A largely helical surface that mixes aromatic, aliphatic and charged side chains poses an awkward problem: a binder has to cover the greasy parts while leaving the polar groups between them with suitable partners. The surface here belongs to helicase A859L from Clostridium (the sequence may be just one domain), and the binder is a nanobody.

Target: MNNKNGTVYFILDTTANLVKIGFTRNLKKRFKQLETSNCNLKLIYIIDNCNMDSEWSLHNYFSLDRVKGEWFKYDIPIKEWIKRDKIKKEYFKKAKNVI

Starting nanobody: QVQLVESGGGLVQAGDSLRLSCAASGRTSSRYIIGWFRQALGKEREFVAVINVNNGSTYYTDSVKGRFTISRDNAKNTVYLQMNSLKPEDTAVYYCARYDLIEPIMSFTESGFQYWGQGTQVTVSS

The predicted pose of the binder on its target:
């Protein structure tokens, strides 16, 4: 069964200006593991309630910016998508609070 | 207008192979994915496999991995589902579906895809 109890994460390598789009069921542990070997990492976005379908879909949506493996250029397509996704979540949150 | 036409279904015995075709026409976007779904009698329509038509990337549900292969022929605007080692539990109506990549699709469910064919019946006898 594809349960949606995982998290898609966007992690920026600030030196390389690349974003890793990955999937985990334990974000705290995953980020700590990644930081052990690379101190230039910054968690810039997350999406909860995901599964592996979500990761595959995001990798394919951003495929034109792929550099290597799970790493993508941190450029306008990803930056603008994150902005749009944040705005969408804020609208749903505000609409729920006003009602 | 987007149109999808499935073909290649039929009655086969367990262990046999079949190849389904999904012929696509119409253009609404340059980037899209094509998926196969199936619906057994009395059950909900379920995801089987998907391909990105631009880069050939594929993804499969666990129950068909290693037995089914999704592929495409860009010159013919056709997506194929090669089904090997068929089992009685593969018996279903198989649907071709399309999703235009305006936004990422966050799960492969019936409600997520925009365009559908009429379906083709696959029956696997024991």
């Amino acid at each position: 069964m594809n349960n949606k109890n995982g998290t898609v994460y966007f992690i920026l390598d600030t030196t390389a200006n690349l974003v890793k789009i990955g999937f985990t069921r334990n974000l705290k542990k995953r980020f700590k593991q990644l930081e052990t070997s690379n101190c230039n990492l910054k968690l810039i976005y997350i999406i909860d309630n995901c599964n592996m379908d979500s990761e595959w879909s995001l990798h394919n949506y951003f495929s034109l910016d792929r550099v290597k493996g799970e790493w993508f250029k941190y450029d306008i397509p990803i930056k603008e998508w994150i902005k749009r996704d944040k705005i969408k979540k804020e609208y749903f949150k505000k609409a729920k609070n006003v009602i | 207008q987007v149109q999808l036409v499935e073909s290649g279904g039929g009655l086969v015995q367990a262990g046999d192979s079949l190849r389904l075709s999904c012929a696509a026409s119409g253009r609404t976007s340059s980037r899209y994915i094509i998926g196969w779904f199936r619906q057994a009698l009395g059950k909900e329509r379920e995801f089987v496999a998907v391909i990105n038509v631009n880069n050939g990337s594929t993804y499969y549900t666990d129950s068909v991995k290693g037995r089914f292969t999704i592929s495409r022929d860009n010159a013919k605007n056709t997506v194929y589902l090669q089904m090997n080692s068929l089992k009685p539990e593969d018996t279903a109506v198989y649907y071709c579906a399309r999703y235009d990549l305006i936004e990422p699709i966050m799960s492969f469910t019936e409600s997520g895809f925009q365009y559908w064919g009429q379906g083709t019946q696959v029956t696997v006898s024991s």

Numbering runs sequentially along each chain rather than following an antibody scheme. All structures and outcomes are computed, and none has been checked by experiment.

At the start, the nanobody's CDR2 lies against the target's Met52, Asp53, Trp56 and Asn60, and CDR1 reaches Trp56, Asn60 and Tyr61. CDR3 spans the target from Asp53 and Trp56 to Ile47, Leu58, Tyr61, Trp81 and Arg84. Each variant is built on, and compared with, the best design so far, which I call the working design.

## Variant 1: T58A and Y59W

Following T58A and Y59W in CDR2, predicted binding is enhanced. Like the tyrosine before it, Trp59 packs against the target's Met52, Asp53 and Trp56 and hydrogen-bonds to Asp53. Its larger ring plausibly covers more surface while still offering a donor. Ala58 only grazes Trp56, where threonine made a backbone hydrogen bond. Elsewhere, the binder's Asn52 gains packing on the target's Asn60, and its Ile33 loses packing on Trp56. Neither mutation can be credited alone, and both enter the working design.

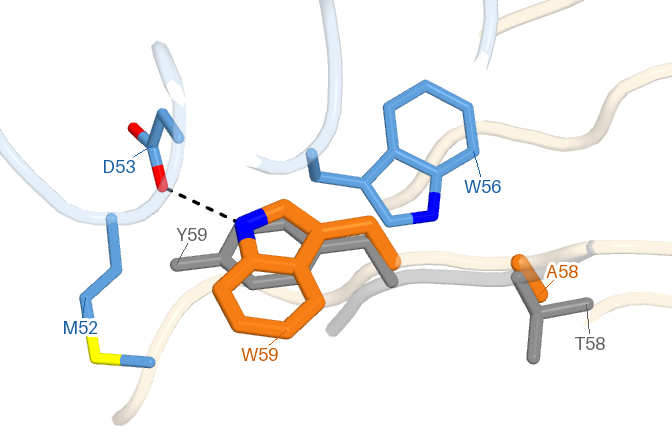
Y59W and T58A beside the target's Met52, Asp53 and Trp56, with old side chains gray, new ones orange and target residues blue. Here and below, any dashes link polar atoms that lie close in one sampled model; some don't hold up in repeat predictions, and the text doesn't count them.

## Variant 2: F108L

The mutation is F108L in CDR3, and the predicted result is weaker binding. Leucine still packs against the target's Asp53 and Trp56, even adding a backbone hydrogen bond to Asp53. However, the binder's Trp59 loses its bond to Asp53, and its Met106 stops packing on the target's Ser54. The flat phenyl ring may help seat these neighbors, and Phe108 stays.

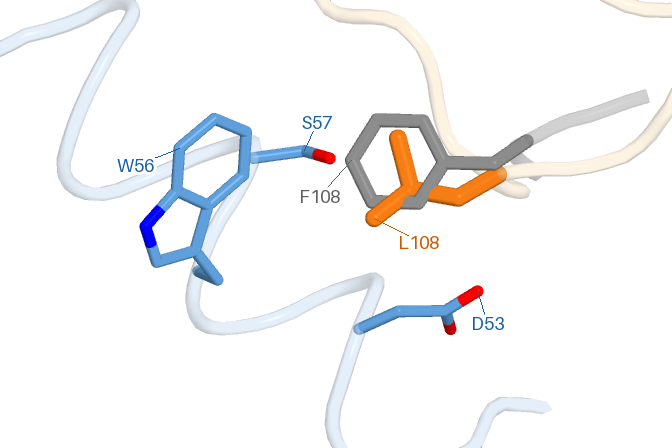
F108L with the target's Asp53, Trp56 and Ser57.

## Variant 3: S57Y and P104L

With S57Y and P104L, binding is expected to fall sharply. No reliable complex is predicted, so only the old contacts offer clues. The binder's Ser57 hydrogen-bonds to the target's Trp56, and Pro104 nestles against the target's Leu58, Tyr61 and Trp81. Tyrosine may be too bulky, or leucine may let CDR3 lose its shape. The two can't be separated, and both are dropped.

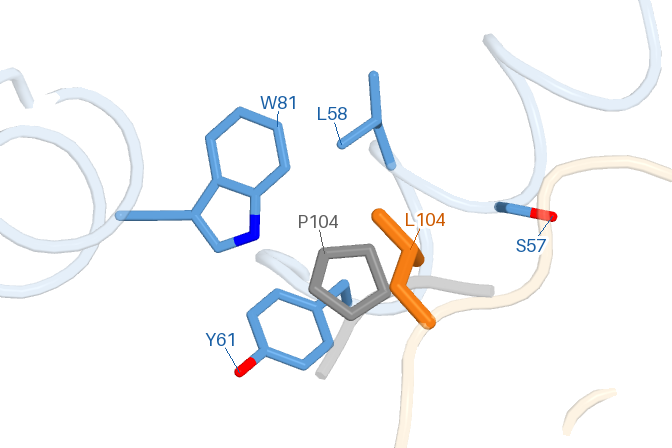
P104L with the target's Ser57, Leu58, Tyr61 and Trp81.

## Variant 4: E103D

E103D in CDR3 underperforms the working design in predicted binding. Glutamate both hydrogen-bonds to the target's Trp81 and forms a salt bridge with its Arg84. Aspartate keeps only the hydrogen bond, probably because it is one methylene shorter. The binder's Ile33 regains its packing and Asn52 loses its own. Glu103 stays.

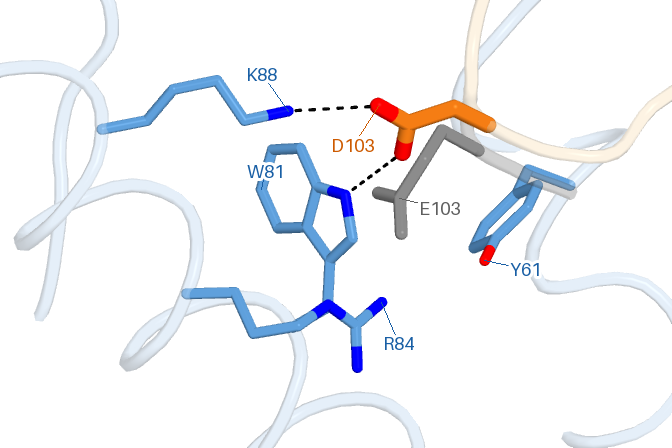
E103D with the target's Tyr61, Trp81, Arg84 and Lys88.

## Variant 5: R31K

After R31K in CDR1, modelled binding is greatly reduced. Arginine hydrogen-bonds to the backbone of the target's Tyr61, whereas lysine only brushes Tyr61 and Leu64. Lysine keeps the charge but has less reach and lacks the guanidinium's spread of donors, which may explain the missing bond. That alone hardly explains so large a drop, especially as the binder's Ile33 regains packing on Trp56. Arg31 is kept.

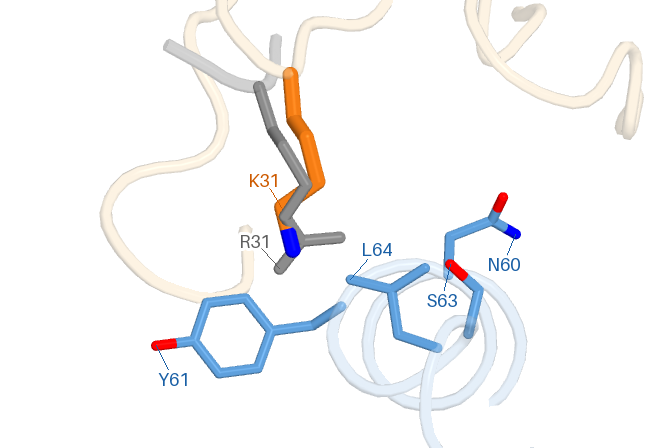
R31K with the target's Asn60, Tyr61, Ser63 and Leu64.

## Variant 6: W59Y and F108D

This variant carries W59Y and F108D, and predicted binding is severely impaired, with no trustworthy placement on the target. Both original rings pack against the target's Asp53 and Trp56. Tyr59 was tolerated in the starting design, so I suspect Asp108, which would put a negative charge beside Asp53, but this pair doesn't isolate it. Neither is kept.

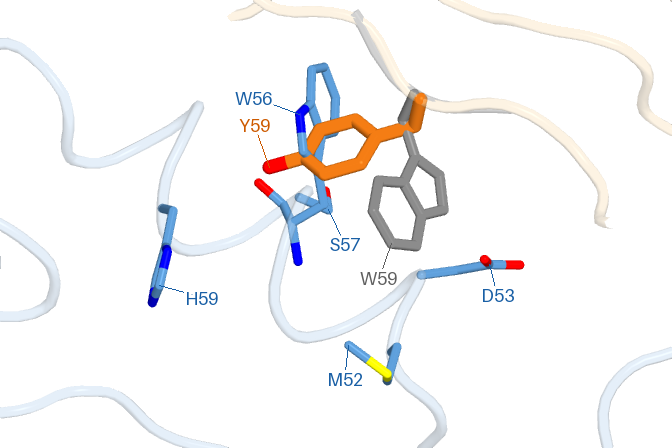
W59Y, with the variant laid onto the earlier design's pose, near the target's Met52, Asp53 and Trp56.

## Variant 7: I105F

With I105F in CDR3, binding is expected to drop steeply. Ile105 hydrogen-bonds through its backbone to the target's Ser57, while the phenylalanine variant finds no dependable binding mode. With the backbone so close to the target, there may be no room for a large ring. The mutation is discarded.

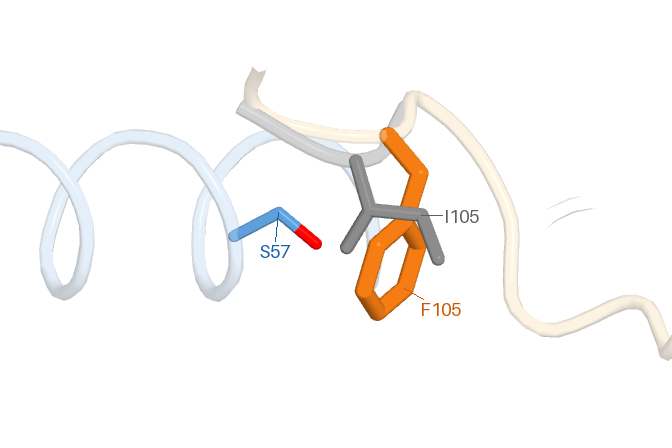
I105F beside the target's Ser57.

## Variant 8: I33L

I33L in CDR1 outperforms the working design in predicted binding. Isoleucine makes only glancing contact with the target's Trp56 and Asn60, but leucine packs against Trp56. The two are the same size, so shape is the likely reason: branching one carbon farther out may bring a methyl onto the indole. Leu33 joins the working design.

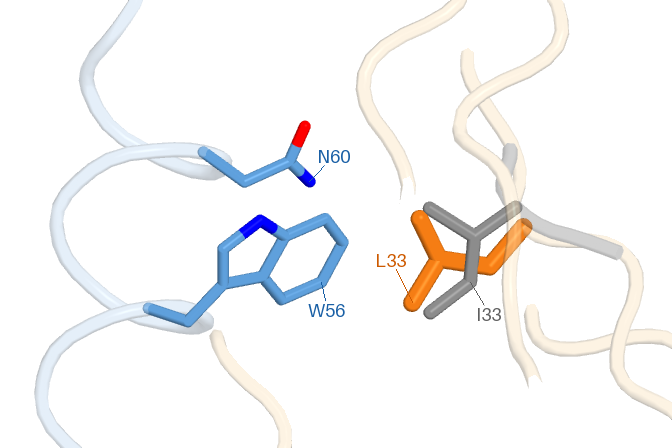
I33L with the target's Trp56 and Asn60.

## Variant 9: E103D

Following E103D on this updated background, predicted binding is reduced. This time aspartate holds the salt bridge to the target's Arg84 and gives up Trp81, again serving only one partner. Hydrogen bonds also vanish from the binder's Asn55 to the target's Ser63, and from its Trp59 to Asp53. Glu103 remains.

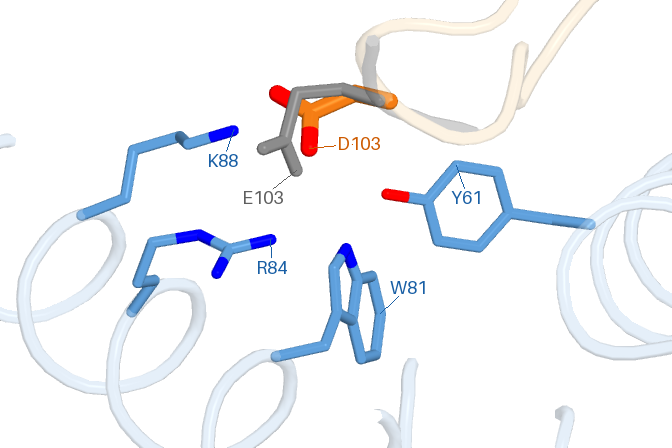
E103D with the target's Tyr61, Trp81, Arg84 and Lys88.

## Variant 10: F108T

The change is F108T, and the prediction is a major loss of binding, with no credible complex. Threonine is small and partly polar, so it probably cannot cover the target's Asp53 and Trp56 as phenylalanine does. This shows that the modelled interface can collapse without a new charge at position 108. Phe108 is retained.

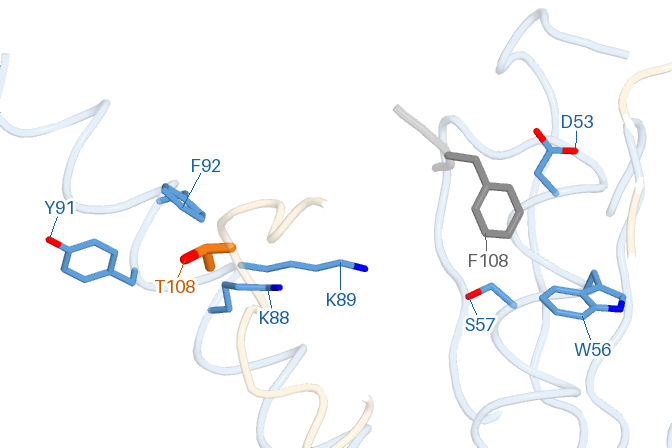
F108T, with the variant laid onto the earlier design's pose, near the target's Asp53, Trp56 and Ser57.

## Variant 11: F108L

With F108L, now alongside Leu33, binding is expected to decrease. Leucine packs against the target's Asp53 but no longer against Trp56. As in variant 2, the binder's Trp59 loses its hydrogen bond and Met106 its packing on Ser54. Hydrophobicity seems to preserve the pose, while the ring gives the better fit, so phenylalanine stays.

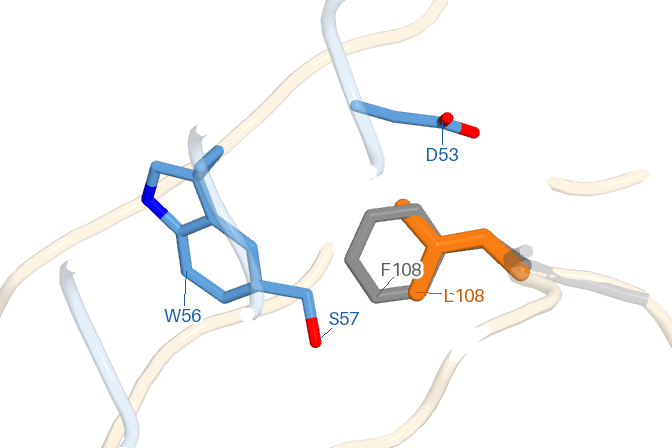
F108L with the target's Asp53, Trp56 and Ser57.

## Variant 12: S57L and W59P

S57L with W59P ranks far below the working design in predicted binding, and the complex can't be modelled with confidence. Leucine lacks the hydroxyl of the binder's Ser57, which bonds to the target's Trp56. Proline removes the indole covering the target's Met52, Asp53 and Trp56, and may distort the strand. Either could be responsible, and both are rejected.

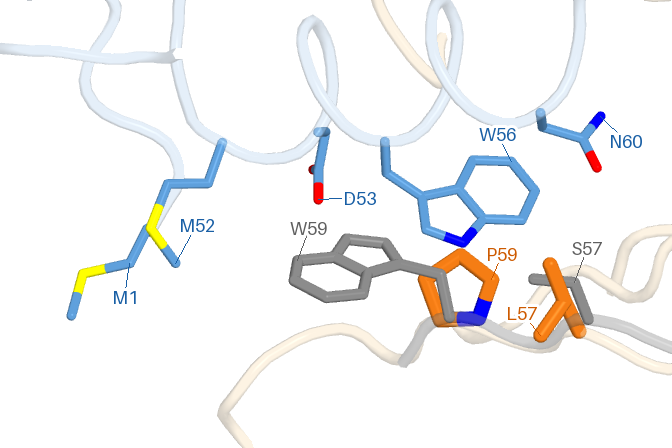
W59P and S57L with the target's Met52, Asp53, Trp56 and Asn60.

## Variant 13: N55D

After N55D in CDR2, predicted binding is essentially unaltered. Asparagine hydrogen-bonds to the target's Ser63, while aspartate only skims Asn60 and Ser63. The binder's Ser57 also loses its bond to Trp56. Apparently neither bond is decisive here, and with nothing gained, Asn55 stays.

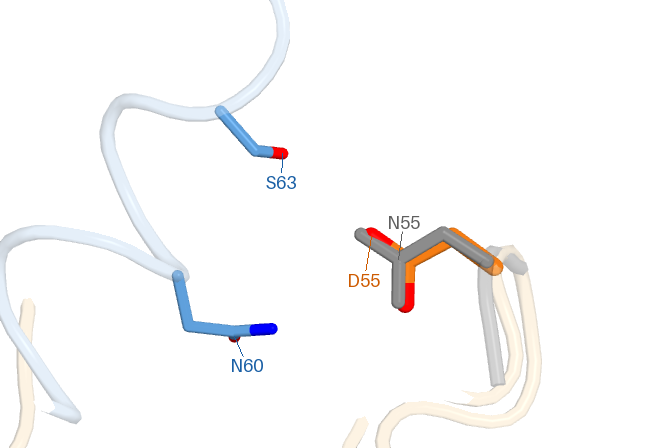
N55D with the target's Asn60 and Ser63.

## Variant 14: R31K and L101I

The binder takes R31K and L101I, with no net effect on predicted binding. Ile101 packs against the target's Tyr61 as leucine did. Lys31 loses arginine's backbone bond to Tyr61 and finds no stable partner, and the binder's Leu33 slips off Trp56. The contacts don't explain why this is so much milder than variant 5, and Ile101 can't be assumed to compensate. Neither is carried forward.

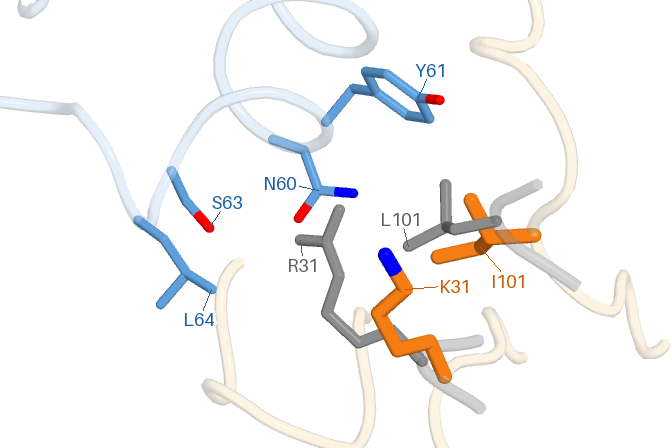
R31K and L101I with the target's Asn60, Tyr61, Ser63 and Leu64.

## Variant 15: I105P

With I105P, binding is expected to increase. Proline keeps the backbone hydrogen bond to the target's Ser57, presumably through its carbonyl since it has no amide hydrogen, and adds packing on that serine. A compact ring may fit where phenylalanine's could not, and next to Pro104 it may stiffen CDR3 in its bound shape. Pro105 enters the working design.

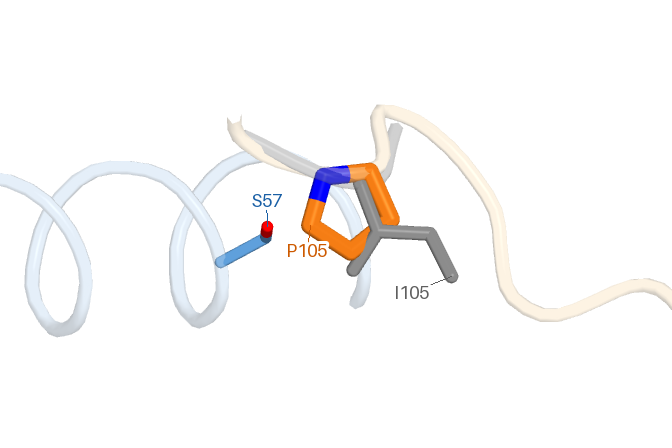
I105P beside the target's Ser57.

## Variant 16: E103D

E103D on the Pro105 background roughly matches the working design in predicted binding. Aspartate again keeps the salt bridge to the target's Arg84 and loses the bond to Trp81. No other contacts are lost this time, which may be why the shorter acid is tolerated. It offers no advantage, so Glu103 stays.

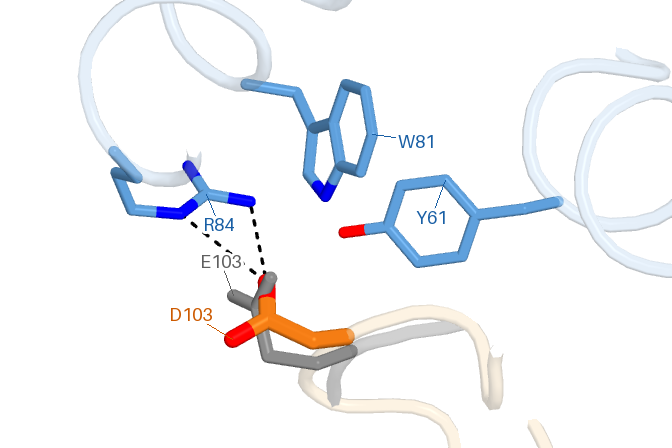
E103D with the target's Tyr61, Trp81 and Arg84.

## Variant 17: R31K

Following R31K alone, predicted binding is about the same. Lysine again loses the bond to the target's Tyr61 backbone and merely grazes Leu64, while the binder's Asn55 picks up a hydrogen bond to the target's Asn60. Since that backbone bond disappears in every lysine variant, its loss cannot by itself account for variant 5. Arg31 is kept.

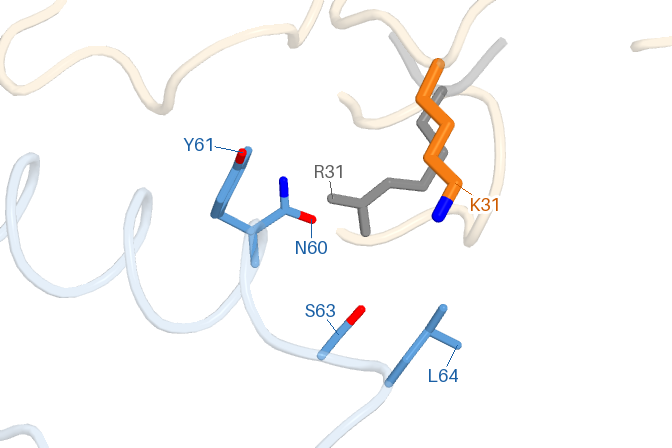
R31K with the target's Asn60, Tyr61, Ser63 and Leu64.

## The resulting design

The best design overall is variant 15, carrying I33L, T58A, Y59W and I105P. It has a confidently modelled interface and far better predicted binding than the start. In this model, Ala58 makes the backbone hydrogen bond to the target's Trp56 that threonine originally made.

Final nanobody: QVQLVESGGGLVQAGDSLRLSCAASGRTSSRYLIGWFRQALGKEREFVAVINVNNGSAWYTDSVKGRFTISRDNAKNTVYLQMNSLKPEDTAVYYCARYDLIEPPMSFTESGFQYWGQGTQVTVSS

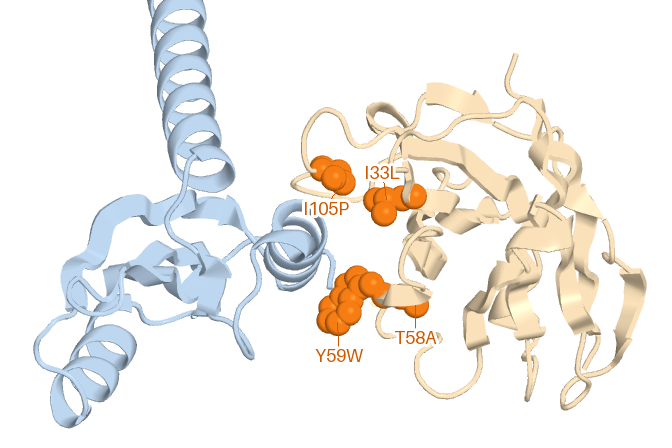
The whole final complex, with the target pale blue, the binder pale orange and side chains that differ from the start as orange spheres.

## What this target wants

The predictions favor surrounding the target's Trp56 with well-shaped hydrophobic side chains: the binder's Leu33, Val50, Trp59 and Phe108. Position 108 does best with phenylalanine, as leucine weakens predicted binding and threonine abolishes the pose. Position 59 suits an aromatic that can also donate a hydrogen bond to the target's Asp53, though tryptophan's benefit is seen only together with Ala58.

In CDR3, the models favor compact prolines, with Pro104 against the target's Leu58, Tyr61 and Trp81, and Pro105 against its Ser57. The binder's Met106, never varied, covers Ile47, Ser54 and Leu58. Glutamate is the safer acid at 103 because it reaches both Trp81 and Arg84. Arginine is likewise safer at 31, although the cost of aspartate or lysine at these respective positions depends on the background.

The predictions argue against a large aromatic at 105 and a small polar residue at 108. Bulky residues at binder position 57, proline at 59, leucine at 104 and aspartate at 108 are also suspect, but each appears only in a double mutant.